Side-chain replacements in a nanobody directed at a DUF982 protein

The target was a DUF982 domain-containing protein from Hyphomicrobiales, with the sequence: MSEKTFATPIHLKLSSKRQTVVRTVWEAHELLRQWPGRRGREYRAALQRCLDALDGLTSVNRASRCFAAAARESGLLLA

The starting binder was a 121-residue nanobody, with the sequence: QVQLVESGGGLVQAGGSLRLSCAASGFTNPIYSDYWYRQAPGKEREWVAAIRVKNGKTRYADSVKGRFTISRDNAKNTVYLQMNSLKPEDTAVYYCNVDVKIGDDDWRFYWGQGTQVTVSA

Here is the predicted structure of the unmutated complex.
Amino acid sequence: MSEKTFATPIHLKLSSKRQTVVRTVWEAHELLRQWPGRRGREYRAALQRCLDALDGLTSVNRASRCFAAAARESGLLLA
Amino acid sequence: QVQLVESGGGLVQAGGSLRLSCAASGFTNPIYSDYWYRQAPGKEREWVAAIRVKNGKTRYADSVKGRFTISRDNAKNTVYLQMNSLKPEDTAVYYCNVDVKIGDDDWRFYWGQGTQVTVSA
């Protein structure tokens, strides 16, 4: 299956002991399903955009931006 | 009421096989994806496998690639996990989970109650 890779990997701190690098739409989607952060407006948008991108209905770049916004909303974004 | 009922768990020796089933009932909206997750004592729940209903494409966690196979019977609305070459590290409660879209921007994730898999050395 196509990986639908982000142009720039997104770095997250999931907890005091866990960091991860998200490189693909699939990885972002998997993380959103078990999201440790707030599940607010940006989270809901990211979840929908990542699913749309997996189905070819939106761009990988749009999914990436929405995912970063969800991470920022929850204070999980490293860089 | 919507229900996901896992079955097929049990005790098996290392190297053995088990087949898990998850029967979905009561859903008024179509299931878009099926997932298997597992949780060992004292650990976070981790993703194991996924299948997209639309195109049948599968994905697996690296720890289970080549040993586990997810499949779906659309007529029975049932997803399976064939687990071969089991290791003690596979010991966990296994949960099925599904994506259901209930609105334009609303997705729900439904979880089963889980089935225990114990792999002895």
């Amino acid at each position: 299956m196509s990986e639908k890779t982000f142009a720039t990997p997104i770095h997250l701190k999931l907890s005091s002991k866990r960091q991860t690098v998200v490189r693909t739409v699939w990885e972002a989607h998997e993380l959103l399903r078990q999201w440790p952060g707030r599940r607010g407006r940006e989270y809901r948008a990211a979840l929908q955009r990542c699913l749309d991108a997996l189905d070819g209905l939106t761009s990988v770049n749009r999914a990436s931006r929405c995912f970063a916004a969800a991470a920022r909303e929850s204070g999980l974004l490293l860089a | 009421q919507v229900q996901l009922v896992e079955s097929g768990g049990g005790l098996v020796q290392a190297g053995g096989s088990l087949r898990l089933s998850c029967a979905a009932s009561g859903f008024t909206n179509p299931i878009y994806s099926d997932y298997w997750y597992r949780q060992a004592p004292g650990k976070e729940r981790e993703w194991v496998a996924a299948i997209r209903v639309k195109n049948g494409k599968t994905r697996y966690a690296d720890s289970v690639k080549g040993r586990f196979t997810i499949s779906r019977d659309n007529a029975k609305n049932t997803v399976y996990l064939q687990m071969n070459s089991l290791k003690p590290e596979d010991t966990a409660v296994y949960y099925c989970n599904v994506d259901v879209k209930i609105g334009d921007d609303d997705w729900r994730f439904y979880w089963g109650q889980g089935t225990q898999v114990t792999v002895s050395a």

The site was largely helical, comprising target Trp26, His29, Glu30 and Arg33 and a second stretch from Tyr43 to Asp55. The nanobody met it with framework residues and all three complementarity-determining regions (CDRs). Residues are numbered sequentially along each chain, not by an antibody scheme. All structures and binding outcomes were computational predictions, and none was measured.

With CDR2 arginine 52 changed to lysine, the binder was predicted to underperform the starting design. Arg52 had formed a salt bridge with target Asp55, whereas the variant could not be placed reliably on the target. Since the charge was preserved, the reach or forked hydrogen-bonding head of arginine may have mattered.

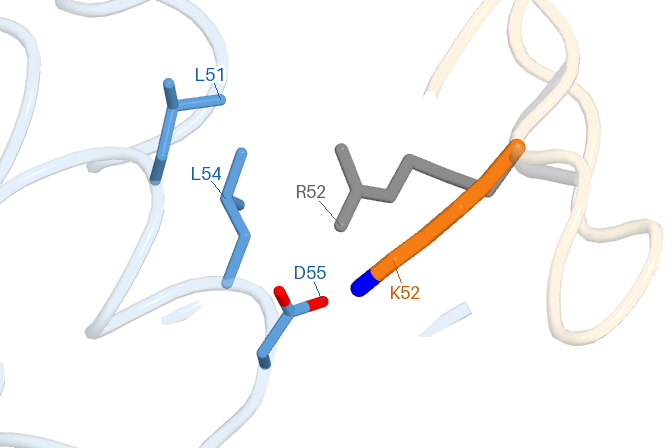
Arginine 52 (gray) to lysine (orange), overlaid on the earlier pose near target Leu51, Leu54 and Asp55 (blue). These views use one predicted model apiece and draw its polar contacts as dashes; the text follows the consensus of the predictions, so the two can differ.

According to the model, changing CDR2 alanine 50 to glycine likely diminished binding. The alanine methyl had rested against target Trp26, and without it no dependable pose emerged. Glycine may have left a gap or loosened the backbone.

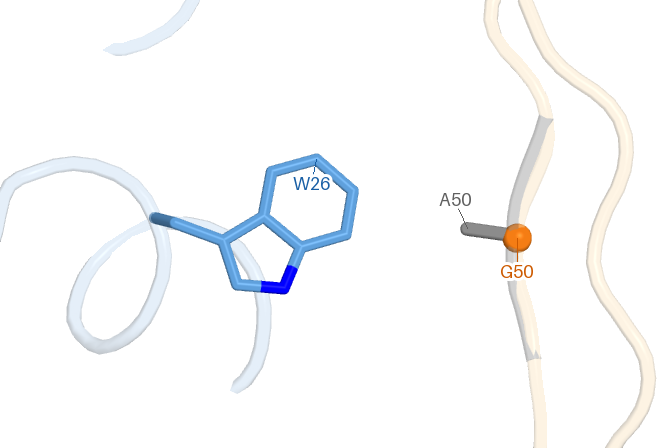
Alanine 50 to glycine, overlaid on the earlier pose beside target Trp26.

In the tyrosine 35 to glutamine variant, the binder's predicted hold was weaker. This CDR1 tyrosine had lain against target Trp26, His29 and Arg33 and hydrogen-bonded to His29. The variant's placement was uncertain, suggesting that a flexible amide could not stand in for the ring.

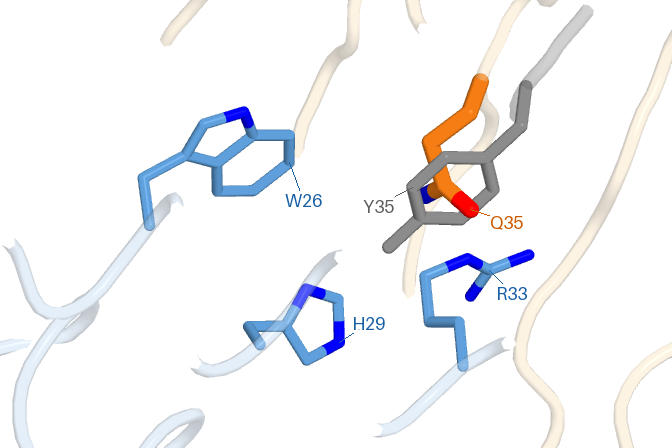
Tyrosine 35 to glutamine, with target Trp26, His29 and Arg33.

The computed affinity after changing CDR3 aspartate 99 to tyrosine trailed that of the starting design. Asp99 had packed against target Arg33 and formed a salt bridge with it. A bulky, neutral ring cannot supply that charge pairing, which may explain why the complex became poorly defined.

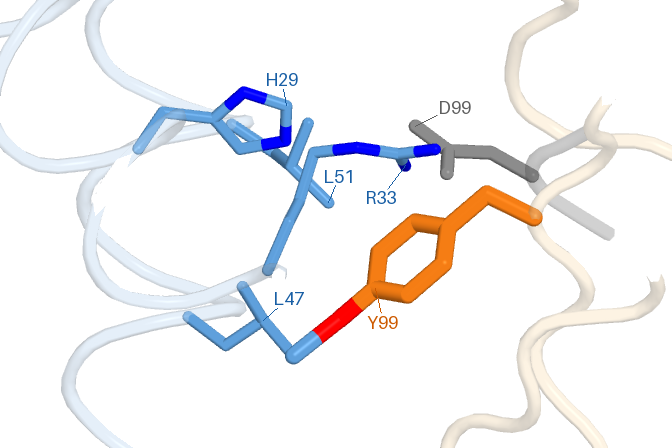
Aspartate 99 to tyrosine, with target His29, Arg33, Leu47 and Leu51.

For tyrosine 35 to phenylalanine, the predicted effect was neutral. Phe35 still lay against target His29 and Arg33, although the Trp26 contact and the hydrogen bond to His29 were gone. The ring therefore appeared to matter more than its hydroxyl. The starting design was retained.

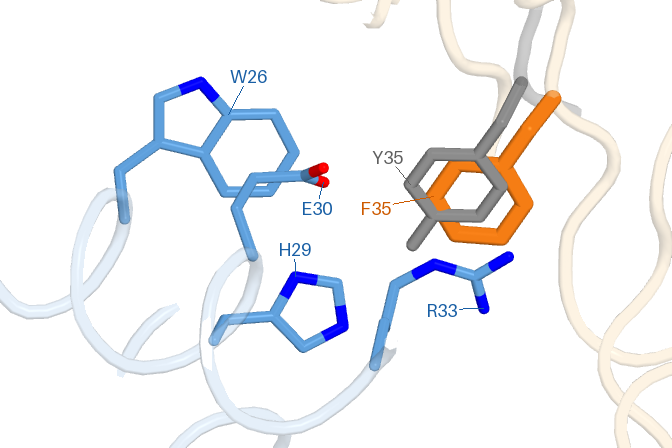
Tyrosine 35 to phenylalanine, with target Trp26, His29, Glu30 and Arg33.

Together, the CDR3 replacements tryptophan 107 to methionine and arginine 108 to aspartate were modelled as reducing affinity. Trp107 had covered target Leu47, Gln48 and Leu51 and hydrogen-bonded to Gln48, while Arg108 had no consistent partner. The variant lacked a reliable pose. Loss of the ring was a plausible cause, but could not be separated from the charge reversal.

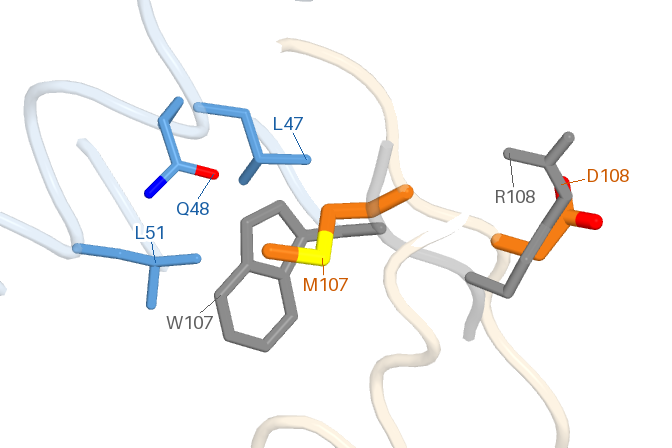
Tryptophan 107 to methionine and arginine 108 to aspartate, with target Leu47, Gln48 and Leu51.

With aspartate 99 changed to arginine, the binder was expected to fall short of the starting design. The salt-bridge partner of target Arg33 became a like charge, probably repelling it, and the model settled on no clear arrangement.

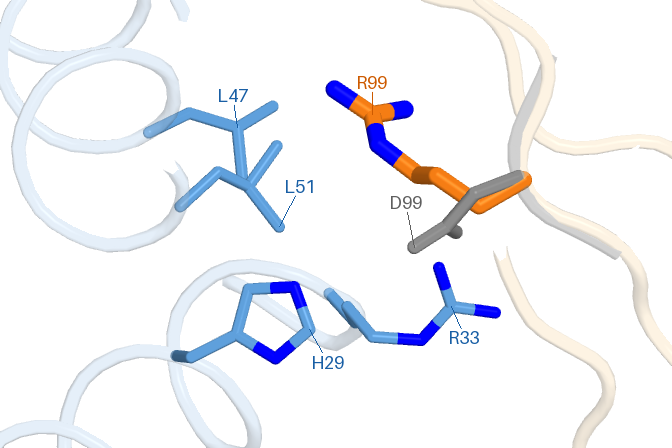
Aspartate 99 to arginine, overlaid on the earlier pose near target His29, Arg33, Leu47 and Leu51.

The model indicated that tyrosine 35 to asparagine, combined with asparagine 97 to aspartate, likely weakened binding. This removed the ring beside target Trp26, His29 and Arg33 and altered a CDR3 residue that had hydrogen-bonded to Arg33. No trustworthy pose remained. The result resembled that of Gln35, although either replacement could have contributed.

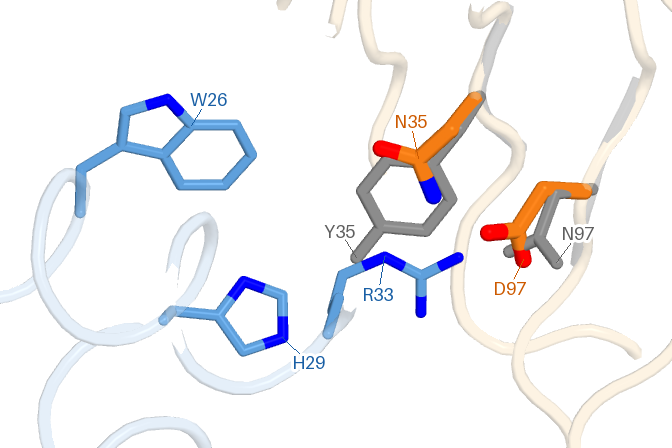
Tyrosine 35 to asparagine and asparagine 97 to aspartate, overlaid on the earlier pose near target Trp26, His29 and Arg33.

In the arginine 59 to valine variant, the modelled grip on the target was weaker. From CDR2, Arg59 had contacted target Met1 and Trp26 and formed a salt bridge with Glu3. Short, uncharged valine presumably could not reproduce these interactions, and the binding geometry was left unresolved.

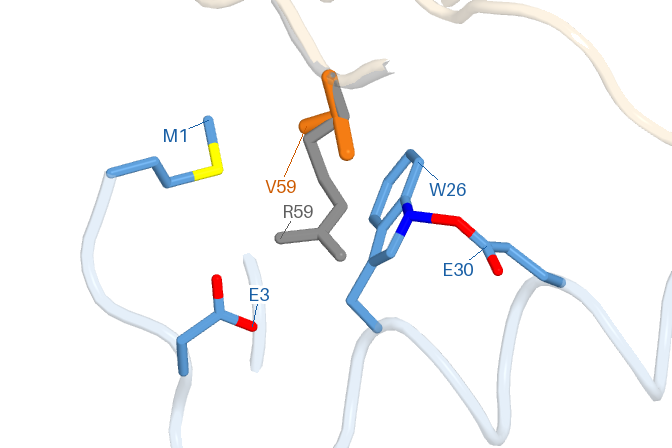
Arginine 59 to valine, overlaid on the earlier pose near target Met1, Glu3, Trp26 and Glu30.

The predicted affinity conferred by aspartate 99 to tyrosine plus aspartate 106 to alanine fell below that of the starting design. Asp106, in CDR3, had only grazed target Arg44. Its removal did not rescue Tyr99: the pose was again doubtful, consistent with loss of the salt bridge to target Arg33.

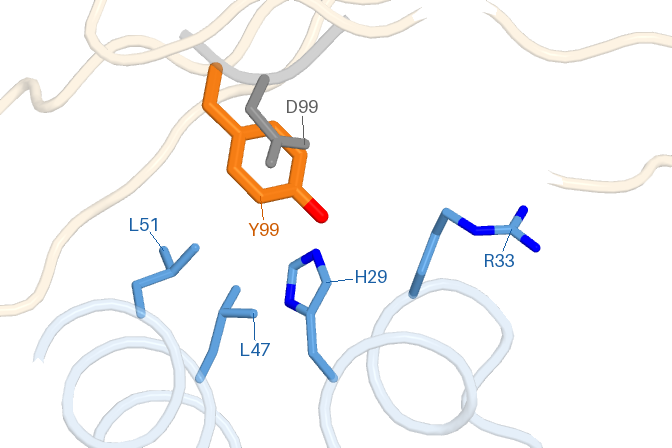
Aspartate 99 to tyrosine in the paired variant, with target His29, Arg33, Leu47 and Leu51.

For tryptophan 107 to tyrosine, the computed verdict was favorable. Tyr107 preserved the packing against target Leu47 and Leu51 and the hydrogen bond to Gln48, while binder Tyr32 in CDR1 gained a contact with Leu51. The smaller ring may have let the neighboring loop approach. This variant became the best design so far.

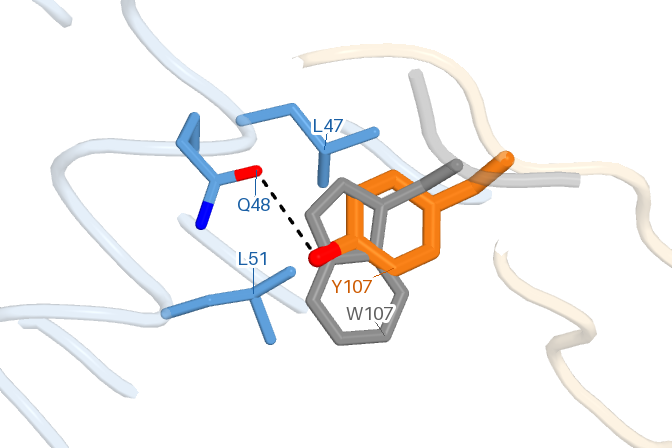
Tryptophan 107 to tyrosine, with target Leu47, Gln48 and Leu51.

On that background, CDR3 aspartate 105 to tyrosine was predicted to enhance affinity. Asp105 had contacted target Arg44 and Gln48. Tyr105 also reached Ala45 and Arg49, hydrogen-bonded to Arg49 and made a backbone hydrogen bond with Gln48. Broader coverage of the helix probably accounted for the gain, and the replacement was carried forward.

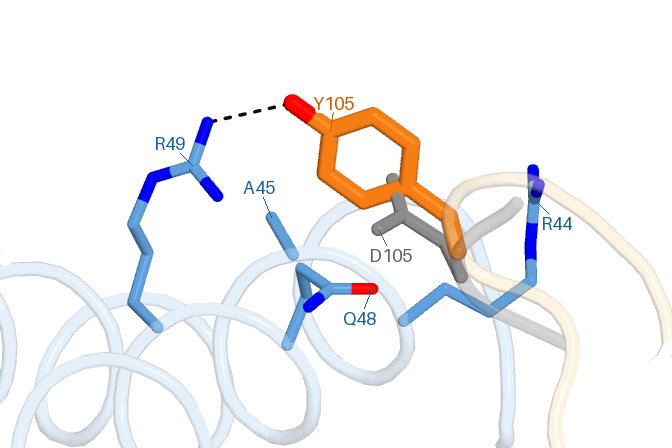
Aspartate 105 to tyrosine, with target Arg44, Ala45, Gln48 and Arg49.

With tyrosine 35 changed to glutamate and tyrosine 105 to glutamine, the binder was predicted to perform far below the best design so far. Rings that had faced the target around His29 and Gln48, respectively, gave way to flexible polar chains, and no convincing complex emerged. Packing probably suffered in both places, though the separate costs were unknown.

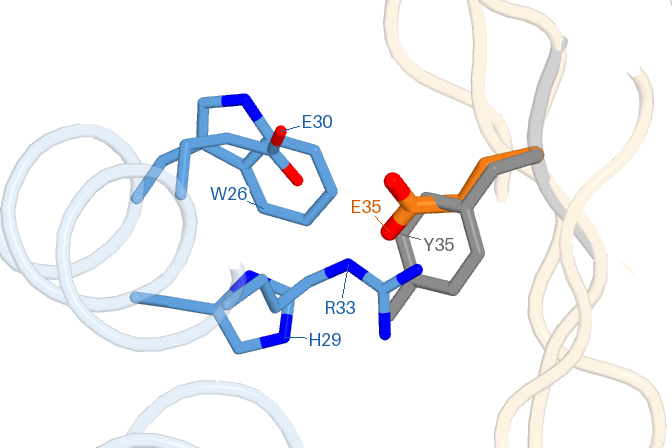
Tyrosine 35 to glutamate, overlaid on the earlier pose near target Trp26, His29, Glu30 and Arg33.

By the model's account, CDR2 lysine 57 to leucine likely diminished binding sharply. Lys57 had merely brushed target Met1, and Leu57 found no steady partner. Elsewhere, binder Tyr35 lost its packing against target His29. These modest changes did not readily explain so large a decline.

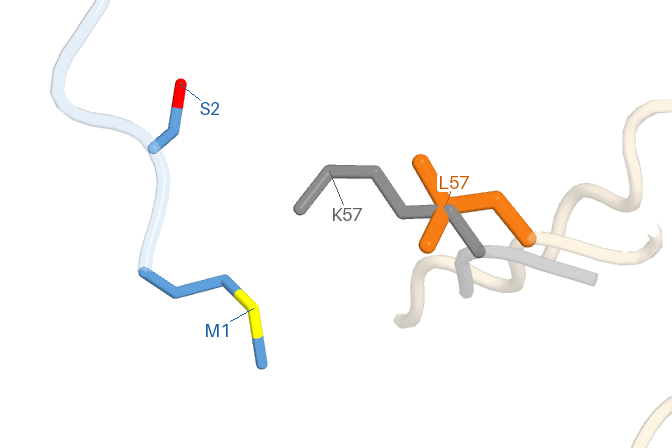
Lysine 57 to leucine, with target Met1 and Ser2.

In the phenylalanine 109 to tyrosine variant, the predicted hold was much weaker. This CDR3 ring had sat against target Arg33 and Leu47, and adding a hydroxyl left the binder without a credible placement. The space may have been too tight, or lacked a partner for a buried polar group.

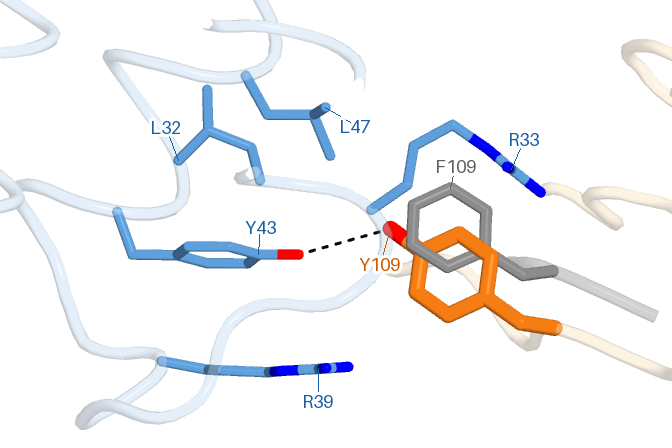
Phenylalanine 109 to tyrosine, with target Leu32, Arg33, Arg39, Tyr43 and Leu47.

The modelled affinity after changing alanine 50 to isoleucine lagged far behind that of the best design so far. Both residues touched target Trp26, so contacts alone did not explain the loss. Taken with the glycine result, it suggested a space suited to a methyl group and crowded by a branched chain.

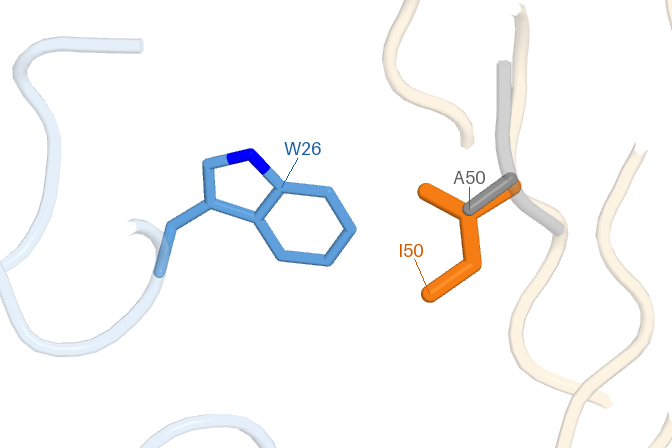
Alanine 50 to isoleucine, with target Trp26.

For the CDR3 pair asparagine 97 to serine and lysine 101 to glutamine, the binding prediction was favorable. Ser97 kept the hydrogen bond to target Arg33, and Gln101, like the lysine, only skimmed target Gln48. Binder framework residue Trp111 gained a contact with target Gln34. A closer fit or less positive charge near this arginine-rich site might have helped, but neither replacement was tested alone. Both were kept.

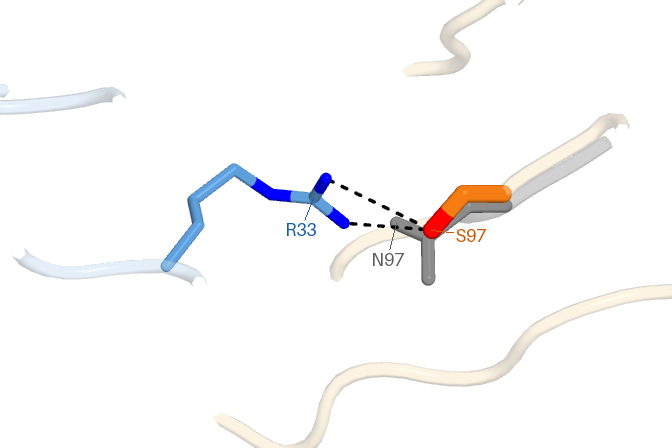
Asparagine 97 to serine, with target Arg33.

Tyrosine 105 to phenylalanine was computed to leave affinity about the same. Phe105 lost the hydrogen bond to target Arg49 but still covered Arg44, Ala45, Gln48 and Arg49, with a backbone hydrogen bond to Gln48. As at position 35, the ring seemed to do most of the work. Tyr105 stayed in place.

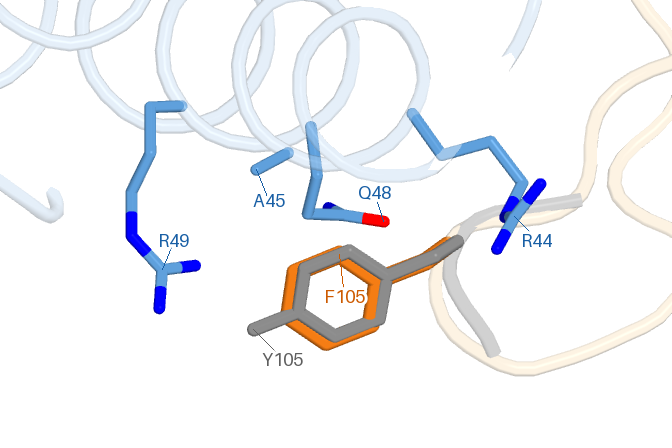
Tyrosine 105 to phenylalanine, with target Arg44, Ala45, Gln48 and Arg49.

The best design overall carried Ser97, Gln101, Tyr105 and Tyr107. Its interface was modelled with confidence, and it was predicted to bind far better than the starting design. Its sequence was: QVQLVESGGGLVQAGGSLRLSCAASGFTNPIYSDYWYRQAPGKEREWVAAIRVKNGKTRYADSVKGRFTISRDNAKNTVYLQMNSLKPEDTAVYYCSVDVQIGDYDYRFYWGQGTQVTVSA

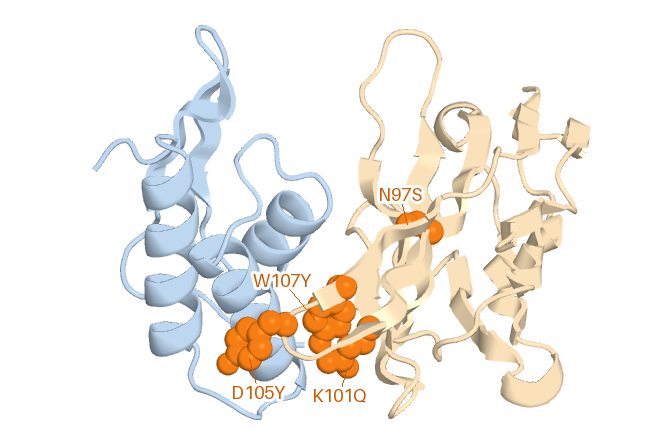
The final complex, with the target pale blue, the binder pale orange and side chains differing from the start as orange spheres.

Overall, the predictions favored aromatic side chains against the target's helices: tyrosine or phenylalanine at binder positions 35 and 105, tyrosine at 107 beside target Leu47 and Leu51, and phenylalanine at 109. Target Arg33 was best served by binder Asp99 and a hydrogen-bond partner at 97, where serine was favored in combination with Gln101. Target Trp26 suited binder Ala50 and Arg59, and target Asp55 suited binder Arg52, with the nanobody's framework Tyr37 and Trp47 adding untested support around target Glu30. The predictions argued against replacing the rings with flexible chains, adding a hydroxyl at 109, removing the negative charge at 99, shrinking or enlarging Ala50, shortening Arg52 or Arg59, and putting leucine at 57.